The target was large ribosomal subunit protein uL23 from a Planctomycetota bacterium, possibly a single domain of the full protein.

Target sequence: MDPYQIVKRPLHTEKSVADRDQRHTYHFEVAPDASKEDIKKAIEKIFEVRVADVRTMSRHGKPRRSRMKLVHTSGWKKALVTLAEGDNIDLGY

The site brought together several stretches of the target. Y4 and Q5 lay in a helix near the N terminus, followed by V7 in a loop, K8, R9 and P10 in a strand, and H12 in another loop. K45, I46 and F47 were helical, with E48 in the loop just beyond, and D90 to Y93 formed the C-terminal tail. The binder was a 115-residue nanobody, numbered here sequentially along its chain rather than by an antibody scheme.

Starting nanobody: EVQLVESGGGLVQTGDSLRLSCAASGSISSVLMMAWFRQAPGKQRELVARVWSAGVTDYADFAKVRFTISRDTAKQTVYLQMSSLRPEDTAVYYCAVYPKGRPYWGQGTQVTVSS

This is the structural model for those sequences.
Amino acid sequence: MDPYQIVKRPLHTEKSVADRDQRHTYHFEVAPDASKEDIKKAIEKIFEVRVADVRTMSRHGKPRRSRMKLVHTSGWKKALVTLAEGDNIDLGY
Amino acid sequence: EVQLVESGGGLVQTGDSLRLSCAASGSISSVLMMAWFRQAPGKQRELVARVWSAGVTDYADFAKVRFTISRDTAKQTVYLQMSSLRPEDTAVYYCAVYPKGRPYWGQGTQVTVSS
Repeated sequence: MDPYQIVKRPLHTEKSVADRDQRHTYHFEVAPDASKEDIKKAIEKIFEVRVADVRTMSRHGKPRRSRMKLVHTSGWKKALVTLAEGDNIDLGY
Repeated sequence: EVQLVESGGGLVQTGDSLRLSCAASGSISSVLMMAWFRQAPGKQRELVARVWSAGVTDYADFAKVRFTISRDTAKQTVYLQMSSLRPEDTAVYYCAVYPKGRPYWGQGTQVTVSS
């Protein structure tokens, strides 16, 4: 998969900032069909870092009706990406 | 490397609109993020708006109503439509992109809003 289609955006919350500063762990929204290995390779390619661990959490899409059927919008997935020691990600702010 | 060309700044009056443009060139295939930041004299650079590769946008609180970011992915160009401009919007506006490894910054374009 294209790394730029796997990694959608970093997540910026008070929890994500604390995880970054204290645990070398970055939070991202990722493609819902991406595996942990897909995410690891994408992060390593985009940010030129080594990834020590990836944890994921799936999020459900929203239900809606289309042409008299119940369908769901695309779900999304959150990834917690822990870098190897000595690596960091510079997001420009 | 990546080079950024910003345009669209200038001197305008309160209530006017401006559209800023930033074209990225050089050896890039894809970008994670394109964004606008601003820096007024004596202040720290602050985010105005950004758009991620997935199309998700983020806005600073002061920009949420009055400004709109958009991009042309084929040309790797990002726009900032600014409306209802106020004197406090006076700043140098910087384009930023993240292709990979690190962010790249433009030289900035001056926006001055007179009362």

Every structure and binding outcome described here was predicted by computation, and none was measured. Each mutant was built on the best design so far, called the parent, and compared with it.

In the starting model, CDR1 rested on target Y4, I46 and F47, while CDR2 covered the target's K8 to P10 strand and reached its Y4 and Y93. CDR3 met target Y4, I46 to E48 and L91. The binder's framework residues F37 and W105 lay against the target's tail.

V31L+R50F ranked worse than the starting design. In the parent, V31 of CDR1 only grazed target Y4, whereas R50 of CDR2 lay against target Y93 and hydrogen-bonded to it. Leucine added bulk at 31, and phenylalanine removed the charge and hydrogen-bond donors at 50. The mutant could not be placed reliably on the target, and the two effects could not be separated.

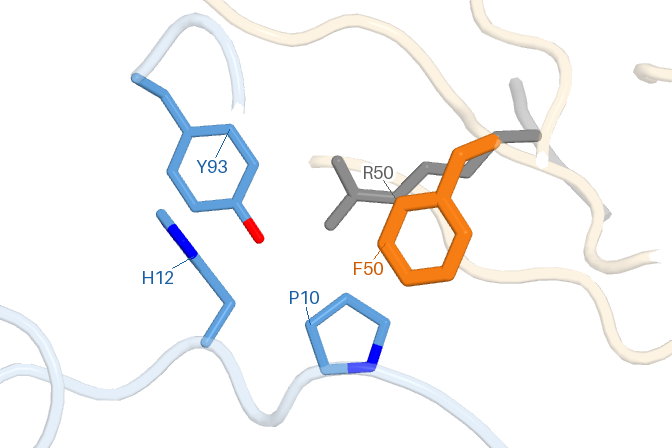
R50F near target P10, H12 and Y93, with the old side chain in gray, the new one in orange and target residues in blue. In every panel, a dashed line is a polar contact in that particular model; some don't hold up in repeat predictions, and the text doesn't count them.

D58E was predicted to stabilize the complex. The aspartate, in CDR2, had hardly reached target R9, but the glutamate formed a salt bridge with it. One extra methylene probably brought the carboxylate within range of the guanidinium group. Although binder R50 lost its hydrogen bond to target Y93, this mutant became the parent.

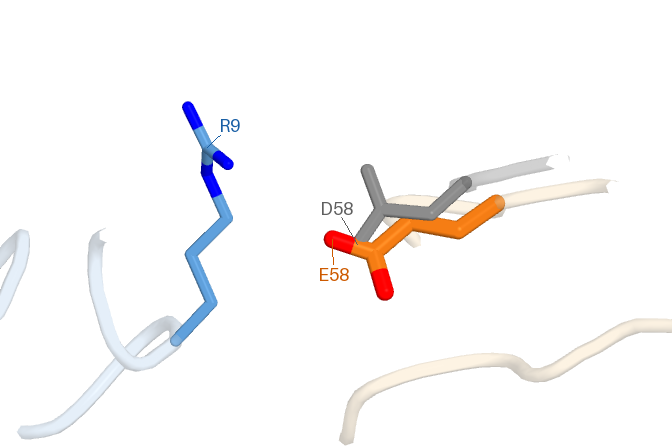
D58E beside target R9.

W52Y ranked far worse and was dropped. The CDR2 tryptophan had been seated against target R9 and P10, whose side chains offer good surfaces for a broad aromatic ring. With tyrosine there was no dependable pose. The smaller ring may have covered too little of the strand in this parent.

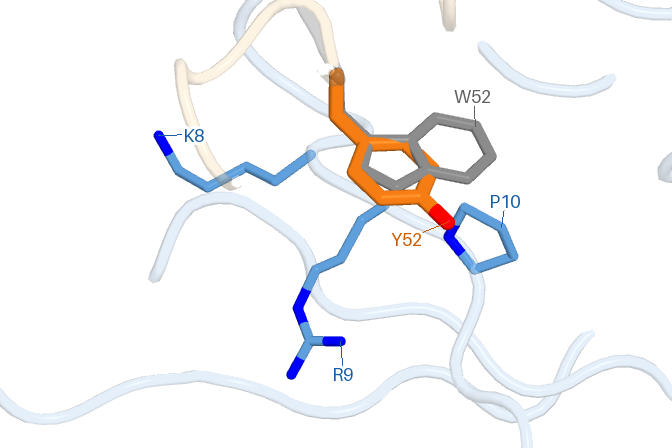
W52Y with target K8, R9 and P10.

With L32E+R50V, predicted binding was greatly reduced. L32 of CDR1 had nestled against target Y4, I46 and F47, and binder R50 still leaned on target Y93. No trustworthy arrangement emerged for the mutant. A carboxylate on a hydrophobic patch is costly to desolvate, and valine might have been too short to reach the tail, so either mutation could have been responsible. The parent was kept.

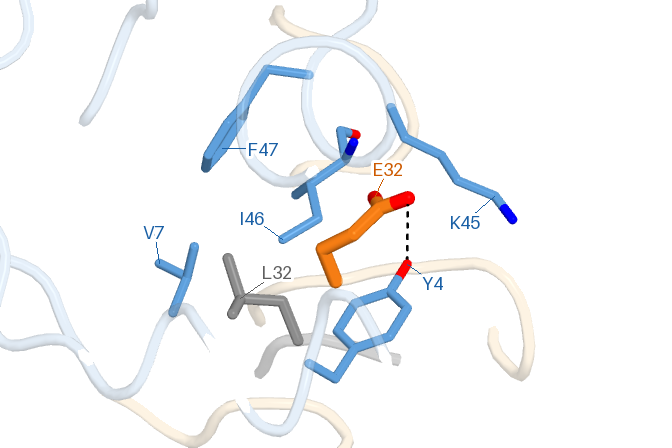
L32E among target Y4, V7, K45, I46 and F47.

G101Y was predicted to destabilize the complex severely and was not retained. The backbone of this CDR3 glycine had hydrogen-bonded to the backbone of target I46, and the mutant's binding geometry was left uncertain. Glycine permits close approaches and backbone angles that other residues resist, and a bulky ring plausibly interfered with one or both.

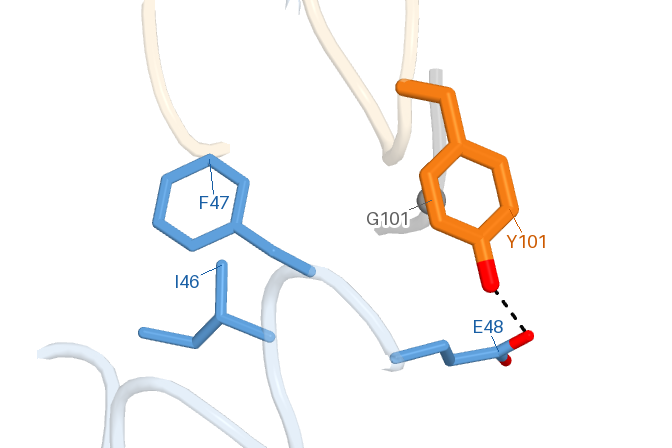
G101Y next to target I46, F47 and E48.

V31P also ranked far below the parent, and its position on the target was unresolved. The valine's faint contact with target Y4 hardly explained so large an effect. Proline restricts the backbone and lacks an amide hydrogen, so it may have distorted CDR1, including the neighboring S30 and L32 that lay on the target.

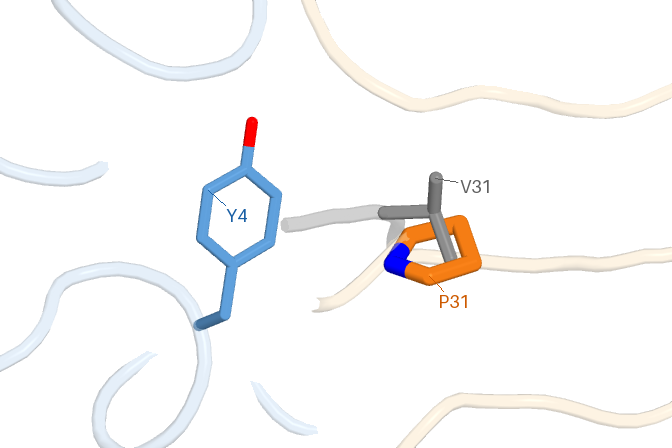
V31P near target Y4.

Y98N sharply reduced predicted binding. In the parent, this CDR3 tyrosine pressed against target F47, and after the mutation no convincing pose was found. A short polar amide was probably a poor substitute for an aromatic ring on that nonpolar surface. The tyrosine stayed.

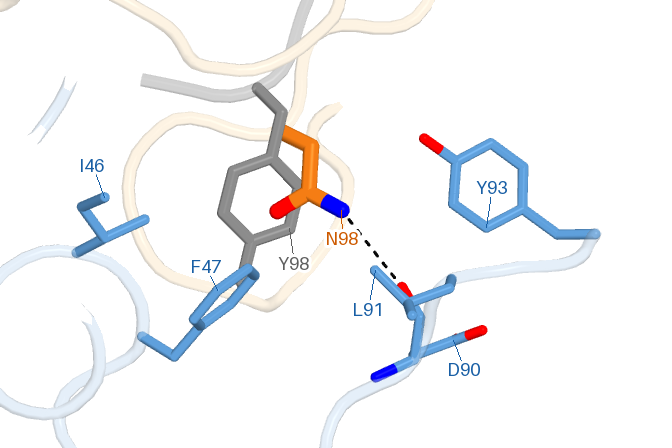
Y98N with target I46, F47, D90, L91 and Y93.

For W52F, the prediction was a strongly destabilized complex. The tryptophan's packing on target R9 and P10 gave way to an ill-defined pose, as it had with tyrosine. Since phenylalanine has no hydroxyl, the shared problem in this parent seemed more likely to be loss of the larger indole ring. D58E remained the only mutation carried forward.

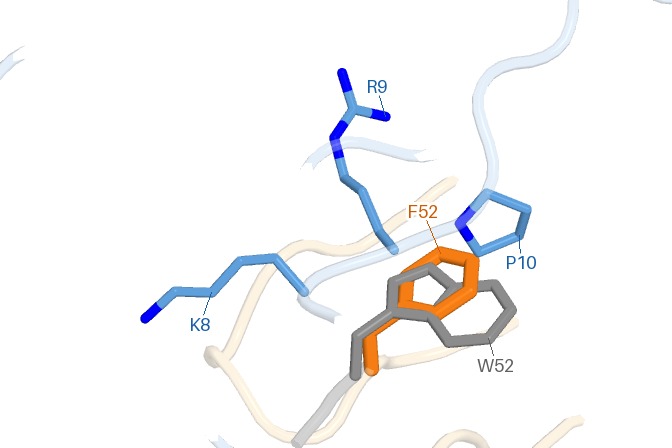
W52F against target K8, R9 and P10.

L32Y improved predicted binding. Tyrosine preserved the leucine's contacts with target Y4, I46 and F47 and extended them to V7 and P10. Elsewhere, binder S53 settled against target Y4, and binder P103 against target L91. The larger ring appeared to fill the hydrophobic patch between the target's helices and strand more completely. D58E+L32Y became the parent.

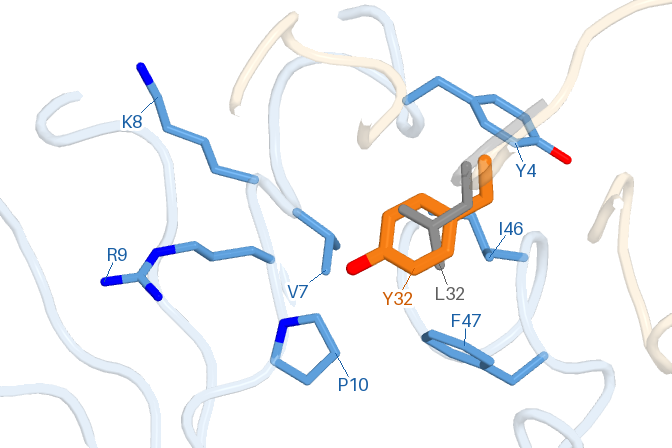
L32Y surrounded by target Y4, V7, K8, R9, P10, I46 and F47.

V56F+Y98E ranked worse and was set aside. In CDR2, phenylalanine added target K8 to the valine's contact with R9. In CDR3, the tyrosine had packed against target F47 and L91, but glutamate merely brushed these and target I89 and D90. Binder G101 gained a backbone hydrogen bond to target D90, and binder W105 met target Y93. However, the binder lost the E58 salt bridge, the P99 backbone hydrogen bond to target Y4 and the K100 packing on target I46. Weaker hydrophobic packing at 98 would agree with Y98N, although V56F could also have contributed.

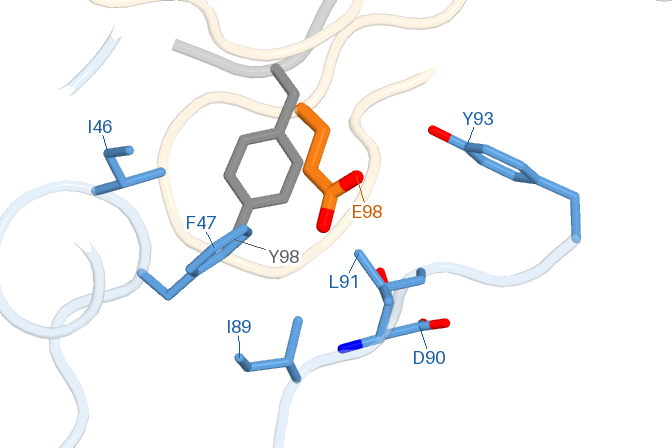
Y98E with target I46, F47, I89, D90, L91 and Y93.

Predicted binding fell steeply with V31S. The valine's marginal touch on target Y4 was replaced by no persistent contact, and the salt bridge between binder E58 and target R9 disappeared. The local contacts did not account for this. Together with V31P, it suggested that valine helped to shape CDR1, and it was retained.

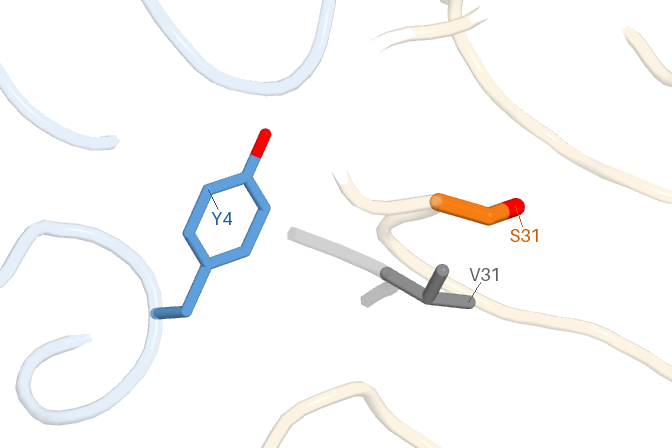
V31S near target Y4.

E58K was predicted to be strongly destabilizing. The glutamate had paired with target R9, and the lysine mutant had no reliable pose. Reversing the charge presumably turned attraction into repulsion, consistent with the earlier gain from D58E. The parent was unchanged.

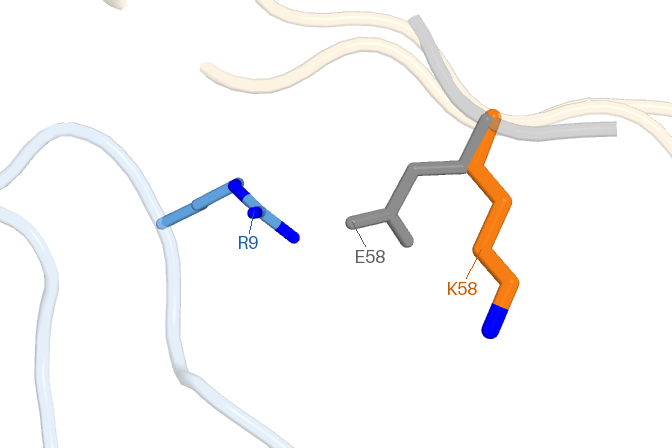
E58K beside target R9.

S53T ranked much worse than the parent. This CDR2 serine had packed on target Y4, hydrogen-bonded to its backbone, and used its own backbone to bond to target Q5. Threonine kept only the packing. Binder R50 gained a hydrogen bond to the backbone of target L91, but the E58 salt bridge was lost, along with the packing of binder F37 on target Y93 and binder Y98 on target L91. The added methyl may have spoiled a close fit and nudged the wider interface.

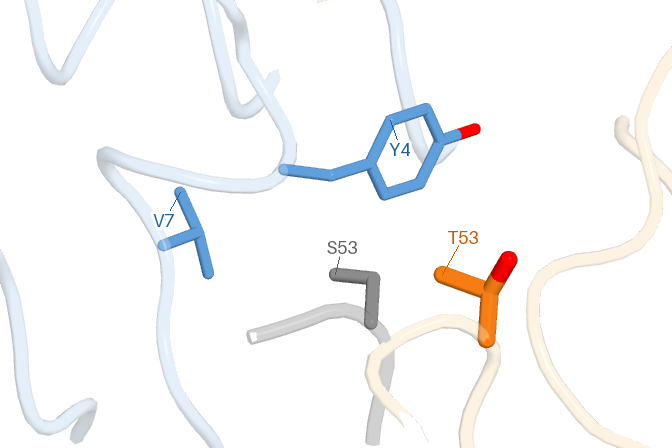
S53T with target Y4 and V7.

S53N+G101Y led to a large drop in predicted binding. Both mutations enlarged small residues that had hydrogen-bonded to the target, S53 to Y4 and Q5, and G101 to I46. The resulting pose was uncertain. G101Y had already been very unfavorable alone in an earlier parent, so this mutant said little about asparagine at 53.

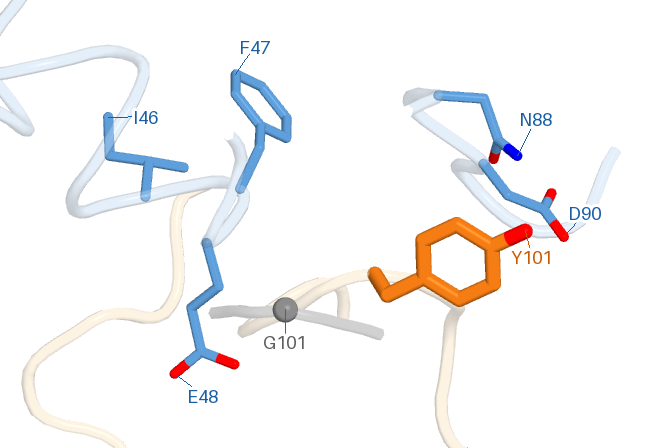
G101Y, with the mutant overlaid on the earlier design's pose, near target I46, F47, E48, N88 and D90.

S53W was predicted to destabilize the complex greatly. In place of the serine's hydrogen bonds, tryptophan bonded to the backbone of target V7 and K8, and it spread over target Y4, V7 to P10 and F47. The nanobody shifted, with its Y32, R50 and Y98 making new contacts along the target's tail. Meanwhile binder S30 left target Y4, and binder Y32 left both Y4 and V7. The indole seemed to have won its contacts by displacing CDR1, and serine was kept.

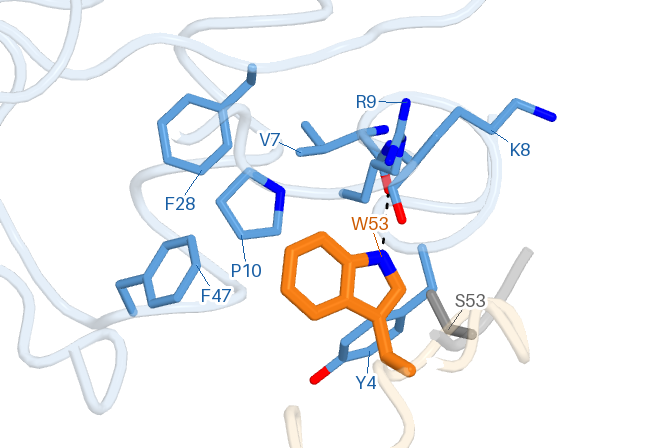
S53W among target Y4, V7, K8, R9, P10, F28 and F47.

W52Y+T57I ranked better and became the parent. The tryptophan had by now contacted target L91 as well as R9 and P10, and tyrosine kept just R9 and P10. Neither threonine nor isoleucine at CDR2 position 57 made lasting contact with the target. Elsewhere, binder K100 gained a salt bridge to target E48, binder P103 packed on target D90, and binder W105 on target G92. Contacts at the mutated positions did not explain the improvement. W52Y alone had ranked far worse before L32Y was present, so Y32, I57 or both may have made the smaller ring acceptable. Neither mutation could be credited separately.

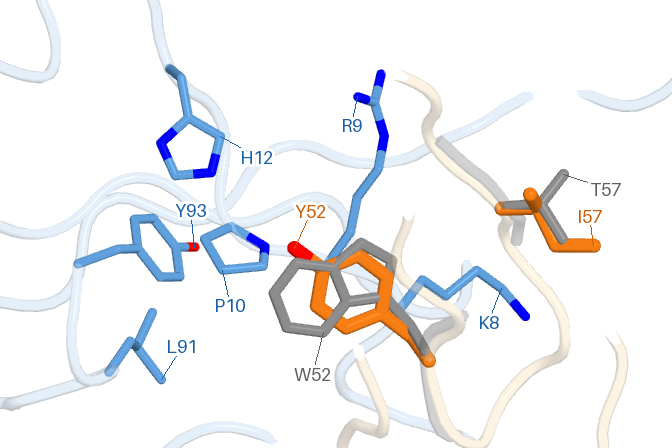
W52Y+T57I with target K8, R9, P10, H12, L91 and Y93.

S30R left predicted binding essentially unchanged. Like the serine, this CDR1 arginine lay against target Y4, and it added a salt bridge to target D2. Binder Y32 gained a hydrogen bond to the backbone of target V7, while binder P103 lost contact with target L91. An ion pair at the rim may have offered little once desolvation and lost flexibility were paid for. The mutation was not adopted.

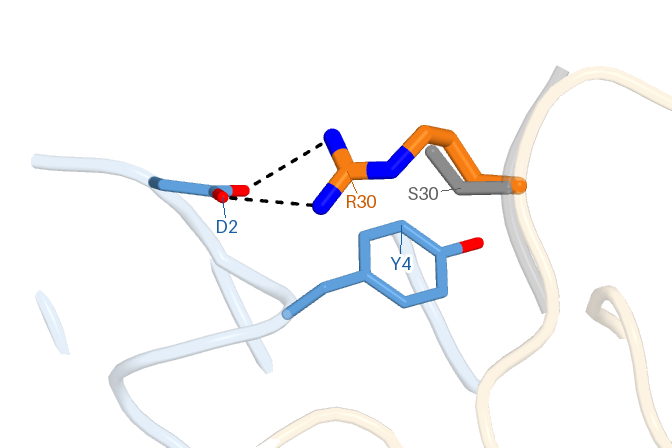
S30R near target D2 and Y4.

The best design was therefore L32Y+W52Y+T57I+D58E. It ranked far better than the starting nanobody, and its interface was predicted with confidence.

Final nanobody: EVQLVESGGGLVQTGDSLRLSCAASGSISSVYMMAWFRQAPGKQRELVARVYSAGVIEYADFAKVRFTISRDTAKQTVYLQMSSLRPEDTAVYYCAVYPKGRPYWGQGTQVTVSS

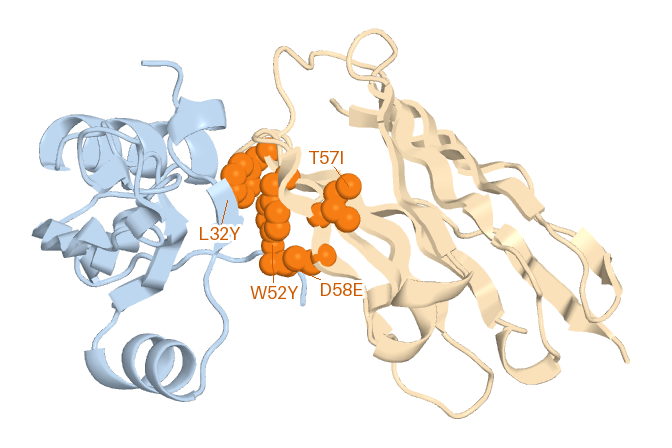
The whole final complex, with the target in pale blue, the binder in pale orange and the side chains that differ from the start as orange spheres.

Overall, the predictions favored aromatic cover for this target's hydrophobic surface, with binder Y32 on target Y4, V7, I46 and F47, and binder Y98 on target I46, F47 and L91. Target R9 and P10 suited an aromatic residue at binder position 52, where tyrosine was favored over tryptophan only in the presence of Y32 and I57. Glutamate at 58 supplied the reach and charge to pair with target R9, while binder K100 complemented target E48. Binder F37, R50, P103 and W105 lined the target's tail.

Small residues were preferred where the binder hydrogen-bonded to the target's backbone, namely serine at 53 and glycine at 101, and valine was best kept at 31 despite its slight contact. The predictions argued against bulk at 53 or 101, lysine at 58, proline or serine at 31, and a short polar residue at 98. Acidic residues at 32 or 98 and replacements for R50 also looked unfavorable, though they were seen only in double mutants.